Mutating a nanobody against a Bacillus L,D-TPase catalytic domain-containing protein

Target, an L,D-TPase catalytic domain-containing protein from Bacillus: MSSPRGKYTIGSAFGRQGNPGTKLPFINLTQNHVWVDDSTSPYYNTLQEKPVRGRWKSAKNMYIPAYDYGFVINYNTESRTPYKGSAIFFHVSTSWTEGCTGVDKQNVIDMLRWIDPGKNPVIIQTPEHELTNY

Starting nanobody, numbered sequentially along the chain: QVQLVESGGGLVQAGGSLRLSCAASGRISGILAMGWFRQAPGKERDIVAAIYWSEGKTYYADSVKGRFTISRDNAKNTVYLQMNSLKPEDTAVYYCNAPLGDRRLHSLPPSWGQGTQVTVSS

Predicted starting complex, target first:
């Protein structure tokens, strides 16, 4: 079994405070936006809006201050299946210690303005997990 | 657009079997997973089984585990639900459904089809 690569594509941006000028597809978050974490649902690991209408049994609230601005880091192994884990978000926060990467708000805004999806941007993760600008 | 068409329902005695089909057509490149749902009269729609495209991972509700099998024919863009050892409590309209769109963050709300009626008599 080979070591996994630390290279990921960049997905959509999102936020509670409006599009900061990104060229990424941007989703304005509302109180109805959830990330489906029910691995039994075909909707697993997707962004959806309430009401549930029988589509999943659990989901995480996306309308939180850490997501004032952010974007999705796609797992290059086609993480569209339940056992691939949840999405990784790059978002506002300096207290991140696991799973998600957080930085101060202005740095997230600057990255969102800089990223150009037409140039096929990627994020390369190294063994040092303290990196703040994926 | 994407169309999902359910078929294969009918009337069957308890202990019997049926095979449901869910045929997908149109712009199907964005379908990453598909599931069977069912709705009995007066009840909410509920997840029965799901299958994921990239690695064929499956899920079953506890109430059908060991009796139902979900499978996919990639060449025909069709998902099947083989239902064995049917019980009267399996009586419901069965629907297939998938998140539409080619990205997780751009999934459109799916429309439900008419479904296919399964009636299990004792």
């Amino acid at each position: 079994m080979s070591s996994p690569r630390g290279k990921y594509t960049i997905g959509s941006a999102f936020g509670r405070q409006g599009n900061p000028g990104t060229k990424l597809p941007f989703i304005n978050l509302t109180q109805n936006h959830v990330w489906v974490d029910d691995s039994t649902s075909p909707y697993y690991n997707t962004l959806q809006e309430k009401p549930v209408r029988g589509r999943w049994k659990s989901a995480k609230n996306m309308y939180i201050p850490a997501y004032d601005y952010g974007f999705v880091i796609n797992y290059n192994t086609e993480s569209r299946t339940p056992y691939k884990g949840s999405a990784i978000f790059f978002h506002v926060s300096t207290s991140w210690t696991e799973g998600c990467t957080g930085v101060d708000k202005q740095n997230v805004i600057d990255m969102l303005r800089w990223i150009d999806p037409g140039k096929n941007p990627v994020i390369i993760q190294t063994p040092e997990h303290e990196l703040t600008n994926y | 657009q994407v169309q999902l068409v359910e078929s294969g329902g009918g009337l069957v005695q308890a202990g019997g079997s049926l095979r449901l089909s869910c045929a997908a057509s149109g712009r199907i490149s964005g379908i990453l997973a598909m599931g069977w749902f069912r709705q009995a009269p007066g009840k909410e729609r509920d997840i029965v089984a799901a299958i994921y495209w990239s690695e064929g991972k499956t899920y079953y509700a506890d109430s059908v585990k060991g009796r139902f099998t979900i499978s996919r024919d990639n060449a025909k863009n069709t998902v099947y639900l083989q239902m064995n050892s049917l019980k009267p409590e399996d009586t419901a309209v069965y629907y297939c459904n998938a998140p539409l769109g080619d990205r997780r963050l751009h999934s459109l709300p799916p429309s439900w089809g008419q479904g296919t009626q399964v009636t299990v008599s004792s």

All structures and outcomes here were computed, and no statement about binding rests on a measurement.

The first variant was Y59D, in CDR2, where the tyrosine rested against target T40. The modelled interface deteriorated, and no reliable pose emerged. In this setting, a short, charged side chain may have been a poor substitute for the ring's packing surface.

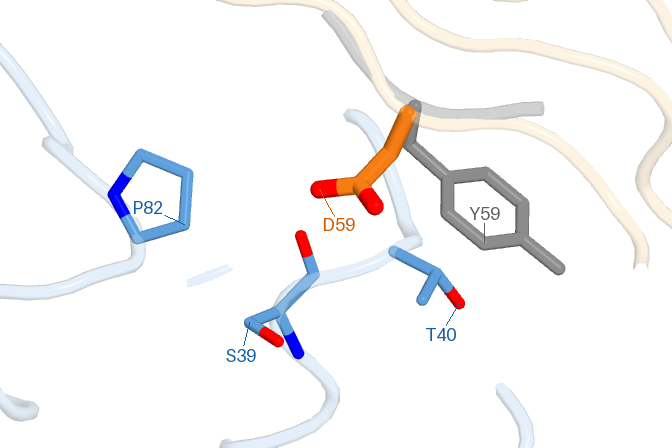
Y59D near target S39, T40 and P82, with the old side chain gray, the new one orange and target residues blue. Only one of the repeated predictions is pictured each time, with dashes for its possible hydrogen bonds; the text goes by what most predictions agree on, which may be fewer bonds.

S54Y+A98V+L105M changed CDR2 and CDR3. Binder S54 and A98 grazed target T81 and Y43 respectively, while L105 packed against target S12, I27 and L47. This gave a poorer modelled interface with no dependable placement. Added bulk was a possible cause, but no single mutation could be blamed.

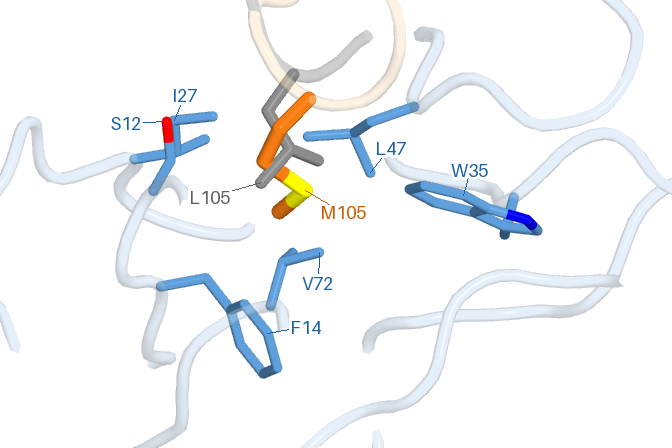
L105M with target S12, I27 and L47.

In Y52F+D102Q+R104E, the CDR2 tyrosine had hydrogen-bonded to the backbone of target S39 and S41 and packed on P42 and P82. In CDR3, D102 had no stable contact, while R104 lay against target W35, N45 and T46 and paired backbones with L47. The modelled interface held level, so the starting design stayed. In a shifted pose, binder F52 packed on target P42, Y44 and P82, and Q102 reached target W35, but E104 made no lasting contact. Gains and losses seemed to cancel.

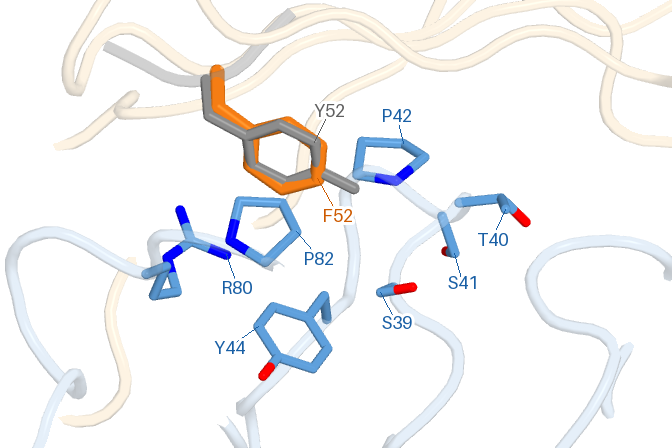
Y52F among target S39, S41, P42, Y44 and P82.

G35P replaced a CDR1 glycine that only brushed target P42. The modelled interface deteriorated, leaving the nanobody's position uncertain. Proline restricts the backbone and removes an amide hydrogen, which may have disturbed the binder's strand here.

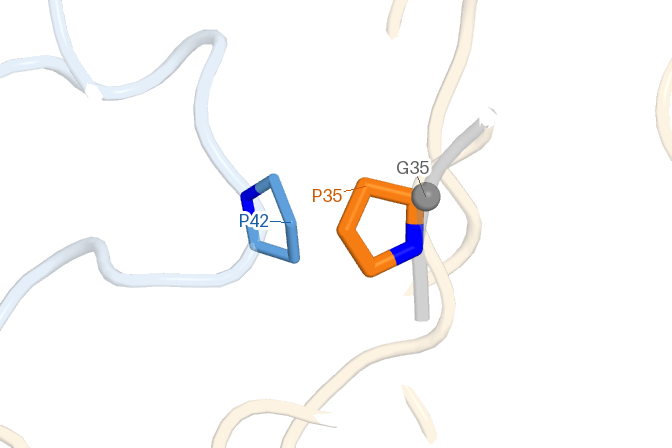
G35P beside target P42.

Y52F+K57R+N97Q combined the same hydroxyl removal with changes to CDR2 K57, which had no steady partner, and CDR3 N97, which hydrogen-bonded to target Y43. The modelled interface worsened and lacked a credible pose. Since Y52F had been tolerated in other company, suspicion fell on the longer glutamine or the arginine.

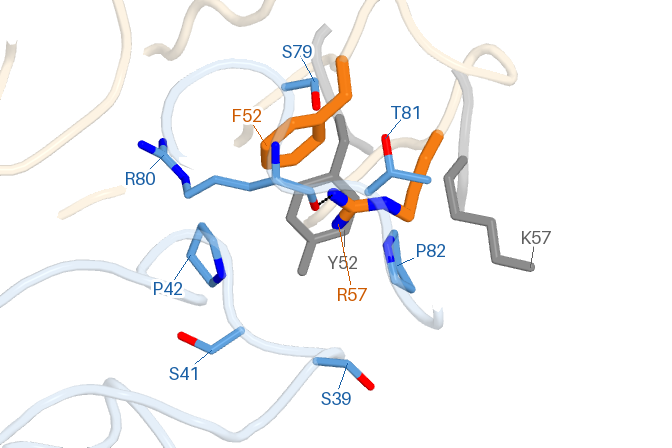
Y52F and K57R near target S39, S41, P42 and P82.

Y52P removed the binder ring that met target S39, S41, P42 and P82. Deterioration of the modelled interface followed, with no settled pose. Proline probably could not replace the aromatic packing against the two target prolines.

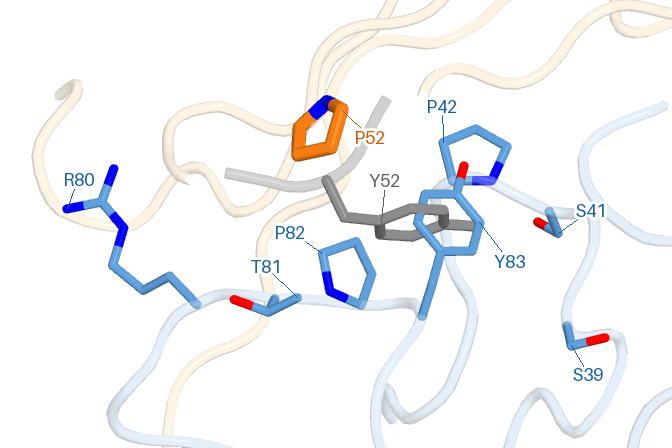
Y52P with target S39, S41, P42 and P82.

L32K+Y59I+P99V altered a CDR1 leucine with no regular contact, the tyrosine on target T40, and a CDR3 proline lying on target P42 and Y43. The modelled interface was essentially unchanged, and the variant was not kept. The pose moved, with binder I59 now on target P42 and K32 still unpartnered. V99 retained both of the proline's contacts, suggesting that another compact nonpolar residue could serve.

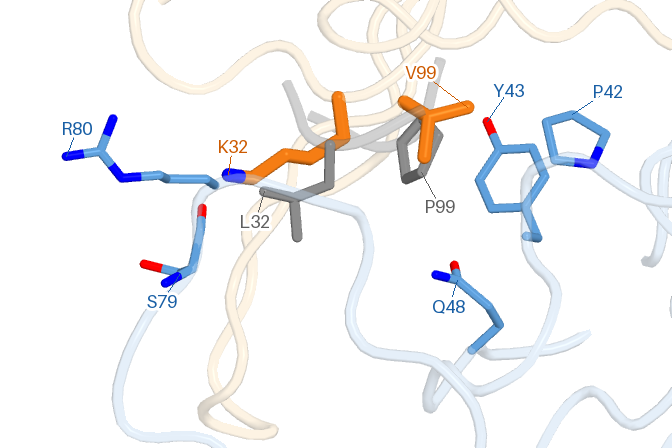
P99V and L32K with target P42, Y43 and R80.

Y52F+K57A+P109E again changed the tyrosine on the target's S39–P42 loop, along with binder K57 and CDR3 P109, neither in steady contact. The modelled interface improved, making this the best design so far. In a shifted pose, binder F52 packed on target S41, P42, Y44 and P82, and A57 on P82. Binder E109 formed salt bridges with target R53 and R55 and a hydrogen bond with Y43, while R104 lost its earlier contacts. Pairing an acid with two arginines was a plausible source of the gain, though it was not tested alone.

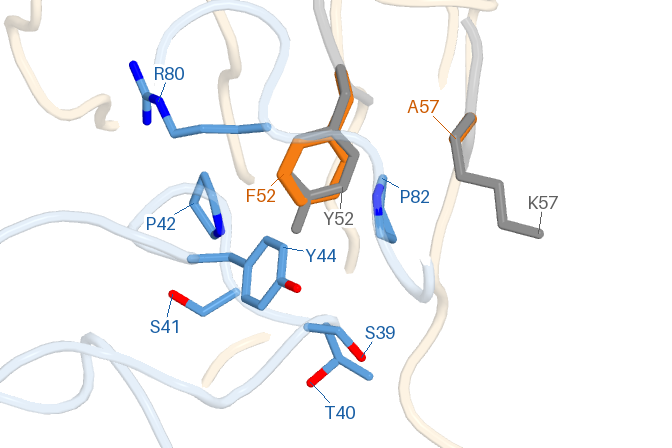
Y52F and K57A with target S41, P42, Y44 and P82.

L32I+F52Y+E109P changed a leucine now touching target E78, and reversed the mutations at the ring on target P42 and the acid on target R53 and R55. The modelled interface deteriorated and no pose could be trusted. Losing the salt bridges may have mattered, but the other mutations could also have contributed.

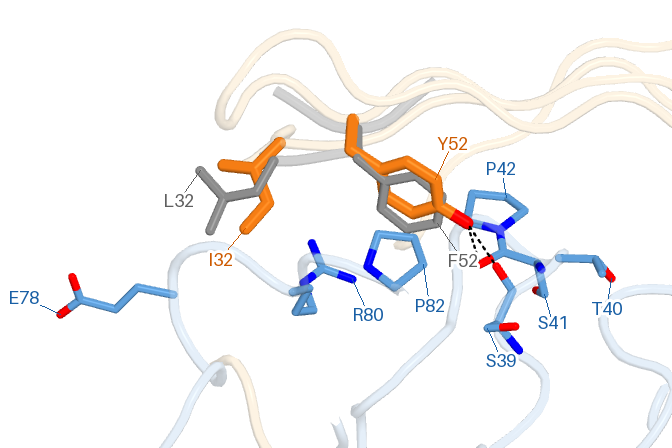
F52Y and L32I near target P42, E78 and P82.

In A50L+A98L+L105M, CDR2 A50 had sat against target P42, A98 had skimmed target Y43, and L105 had packed on target I27 and V72. The modelled interface deteriorated sharply, without a reliable pose. Leucines might have overfilled the space around the binder's two alanines.

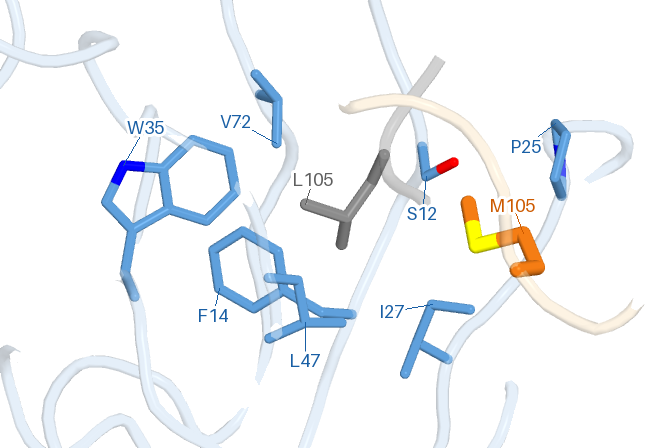
L105M with target I27 and V72.

G35R+P99M+G101V replaced the glycine at the edge of target P42, the proline on target P42 and Y43, and a CDR3 glycine with no steady contact. A much poorer modelled interface resulted, with its placement unresolved. All three side chains grew, so crowding or altered loop shape was possible.

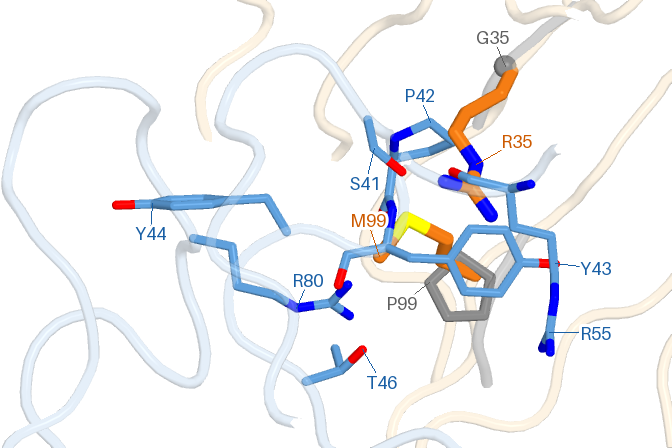
P99M and G35R around target P42 and Y43.

G30F+P99A+L105Y involved an unpartnered CDR1 glycine, the same proline, and the leucine on target I27 and V72. The modelled interface fell off steeply, and the nanobody found no convincing position. Alanine offered less surface to target P42 and Y43, though either new ring might also have interfered.

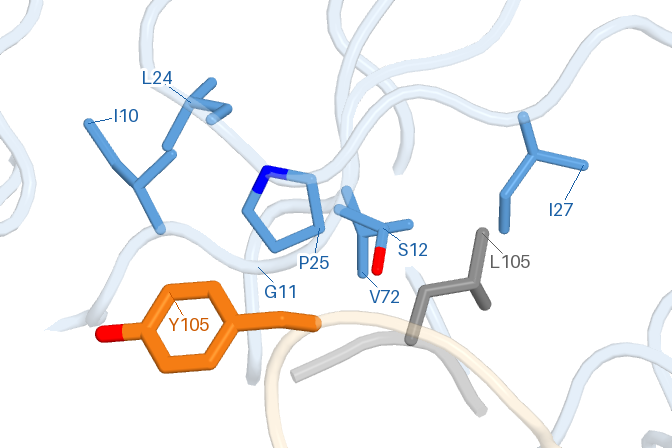
L105Y near target S12, I27 and V72.

Y59D was then applied to the best design so far, in which the tyrosine still leaned on target T40. The modelled interface improved, and the mutation was carried forward. Binder D59 hydrogen-bonded to target S39 and Y83 and packed on S39 and T40. The same mutation had hurt the starting design, so the pose shift accompanying Y52F+K57A+P109E had probably put these donors within reach of the carboxylate.

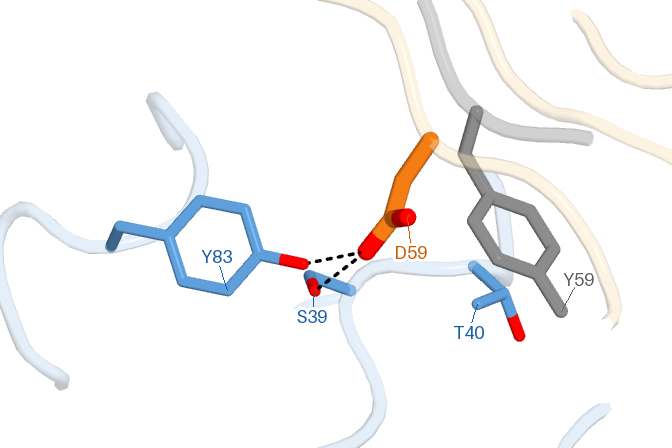
Y59D with target S39, T40 and Y83.

F52D+H106T+P110F changed the ring on target P42, Y44, R80 and P82, and a CDR3 histidine that packed on target S12, W35, V72 and T77 and made hydrogen bonds to the backbone of S12 and L47. Binder P110 had only slight contact with target Y43 and R55. The modelled interface deteriorated greatly, with no trustworthy pose. Removing two well-packed rings at once was a likely explanation.

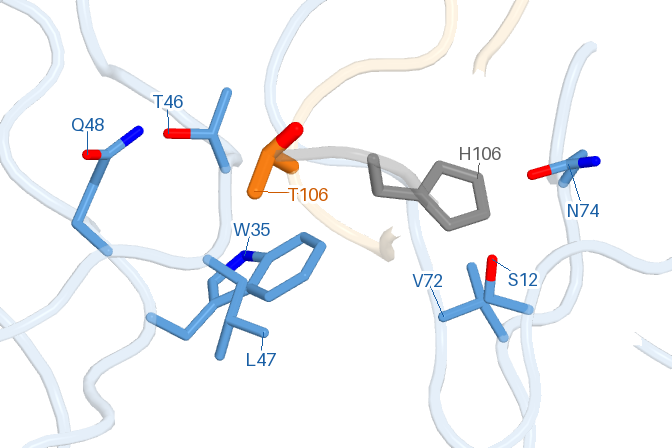
H106T among target S12, W35, L47 and V72.

G35I+D59S+L108V altered the glycine by target P42, the aspartate bonded to target S39 and Y83, and a CDR3 leucine that packed on target T46 and had a backbone hydrogen bond to Q48. Here the modelled interface became far worse and its pose uncertain. Serine may have been too short to bridge both partners, although every variant replacing binder G35 had also fared poorly.

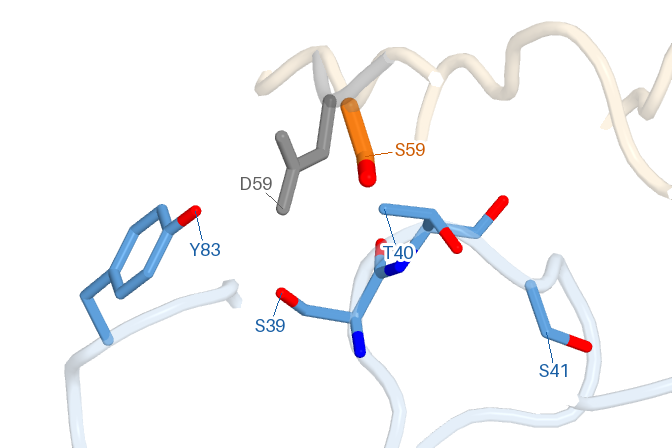
D59S with target S39, T40 and Y83.

In L32S+L105S+S107L, binder L32 had grazed target E78 and R80, L105 had packed on target I27, and CDR3 S107 had brushed target L47 and Q48. The modelled interface improved, and this became the best design so far. Binder S32 gained a hydrogen bond to target R80, while S105 and L107 had no persistent contacts. Binder E55, A57 and R104 newly reached target S79, T81 and S12 respectively. The serine's bond and these adjustments may have outweighed the lost leucine packing.

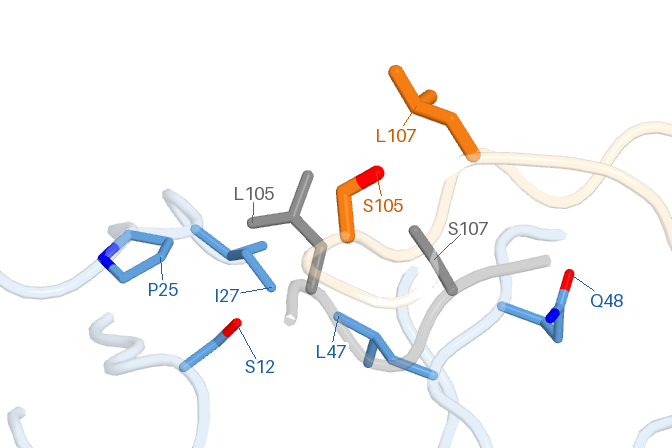
L105S and S107L near target I27, L47 and Q48.

P99D placed an acid where the binder proline met target P42 and Y43. The modelled interface deteriorated severely, and no dependable pose remained. A charge against these rings was probably costly, whereas valine had preserved the packing.

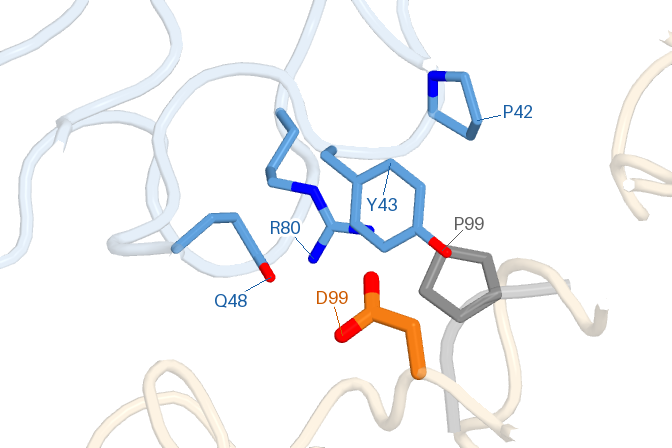
P99D beside target P42 and Y43.

The best design overall carried L32S+Y52F+K57A+Y59D+L105S+S107L+P109E. Its modelled interface was far better than the starting one, though predicted with only moderate confidence.

Final nanobody: QVQLVESGGGLVQAGGSLRLSCAASGRISGISAMGWFRQAPGKERDIVAAIFWSEGATDYADSVKGRFTISRDNAKNTVYLQMNSLKPEDTAVYYCNAPLGDRRSHLLEPSWGQGTQVTVSS

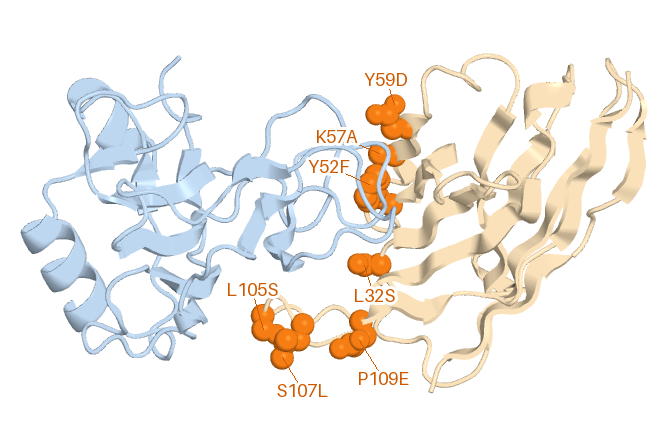
The whole final complex, with the target pale blue, the binder pale orange and side chains differing from the start as orange spheres.

The predictions favored a binder that wraps the target's S39–Y44 loop, especially P42. Binder A33, F37, A50, F52 and P99 surrounded that proline, with I47 alongside. This patch suited an aromatic ring at binder position 52, a compact nonpolar residue at 99 and, less certainly, small residues at 35 and 50.

Around it, the models favored short polar side chains: binder N97 for target Y43, S32 for target R80, and D59 for target S39 and Y83, the last helping only after the pose had shifted. Binder E109 arrived with an improvement, but its salt bridges were not among the final contacts, so its role remained uncertain. The leucine at binder 105 was dispensable. The clearest things to avoid were proline at binder 35 or 52 and aspartate at 99, each of which worsened the modelled interface on its own.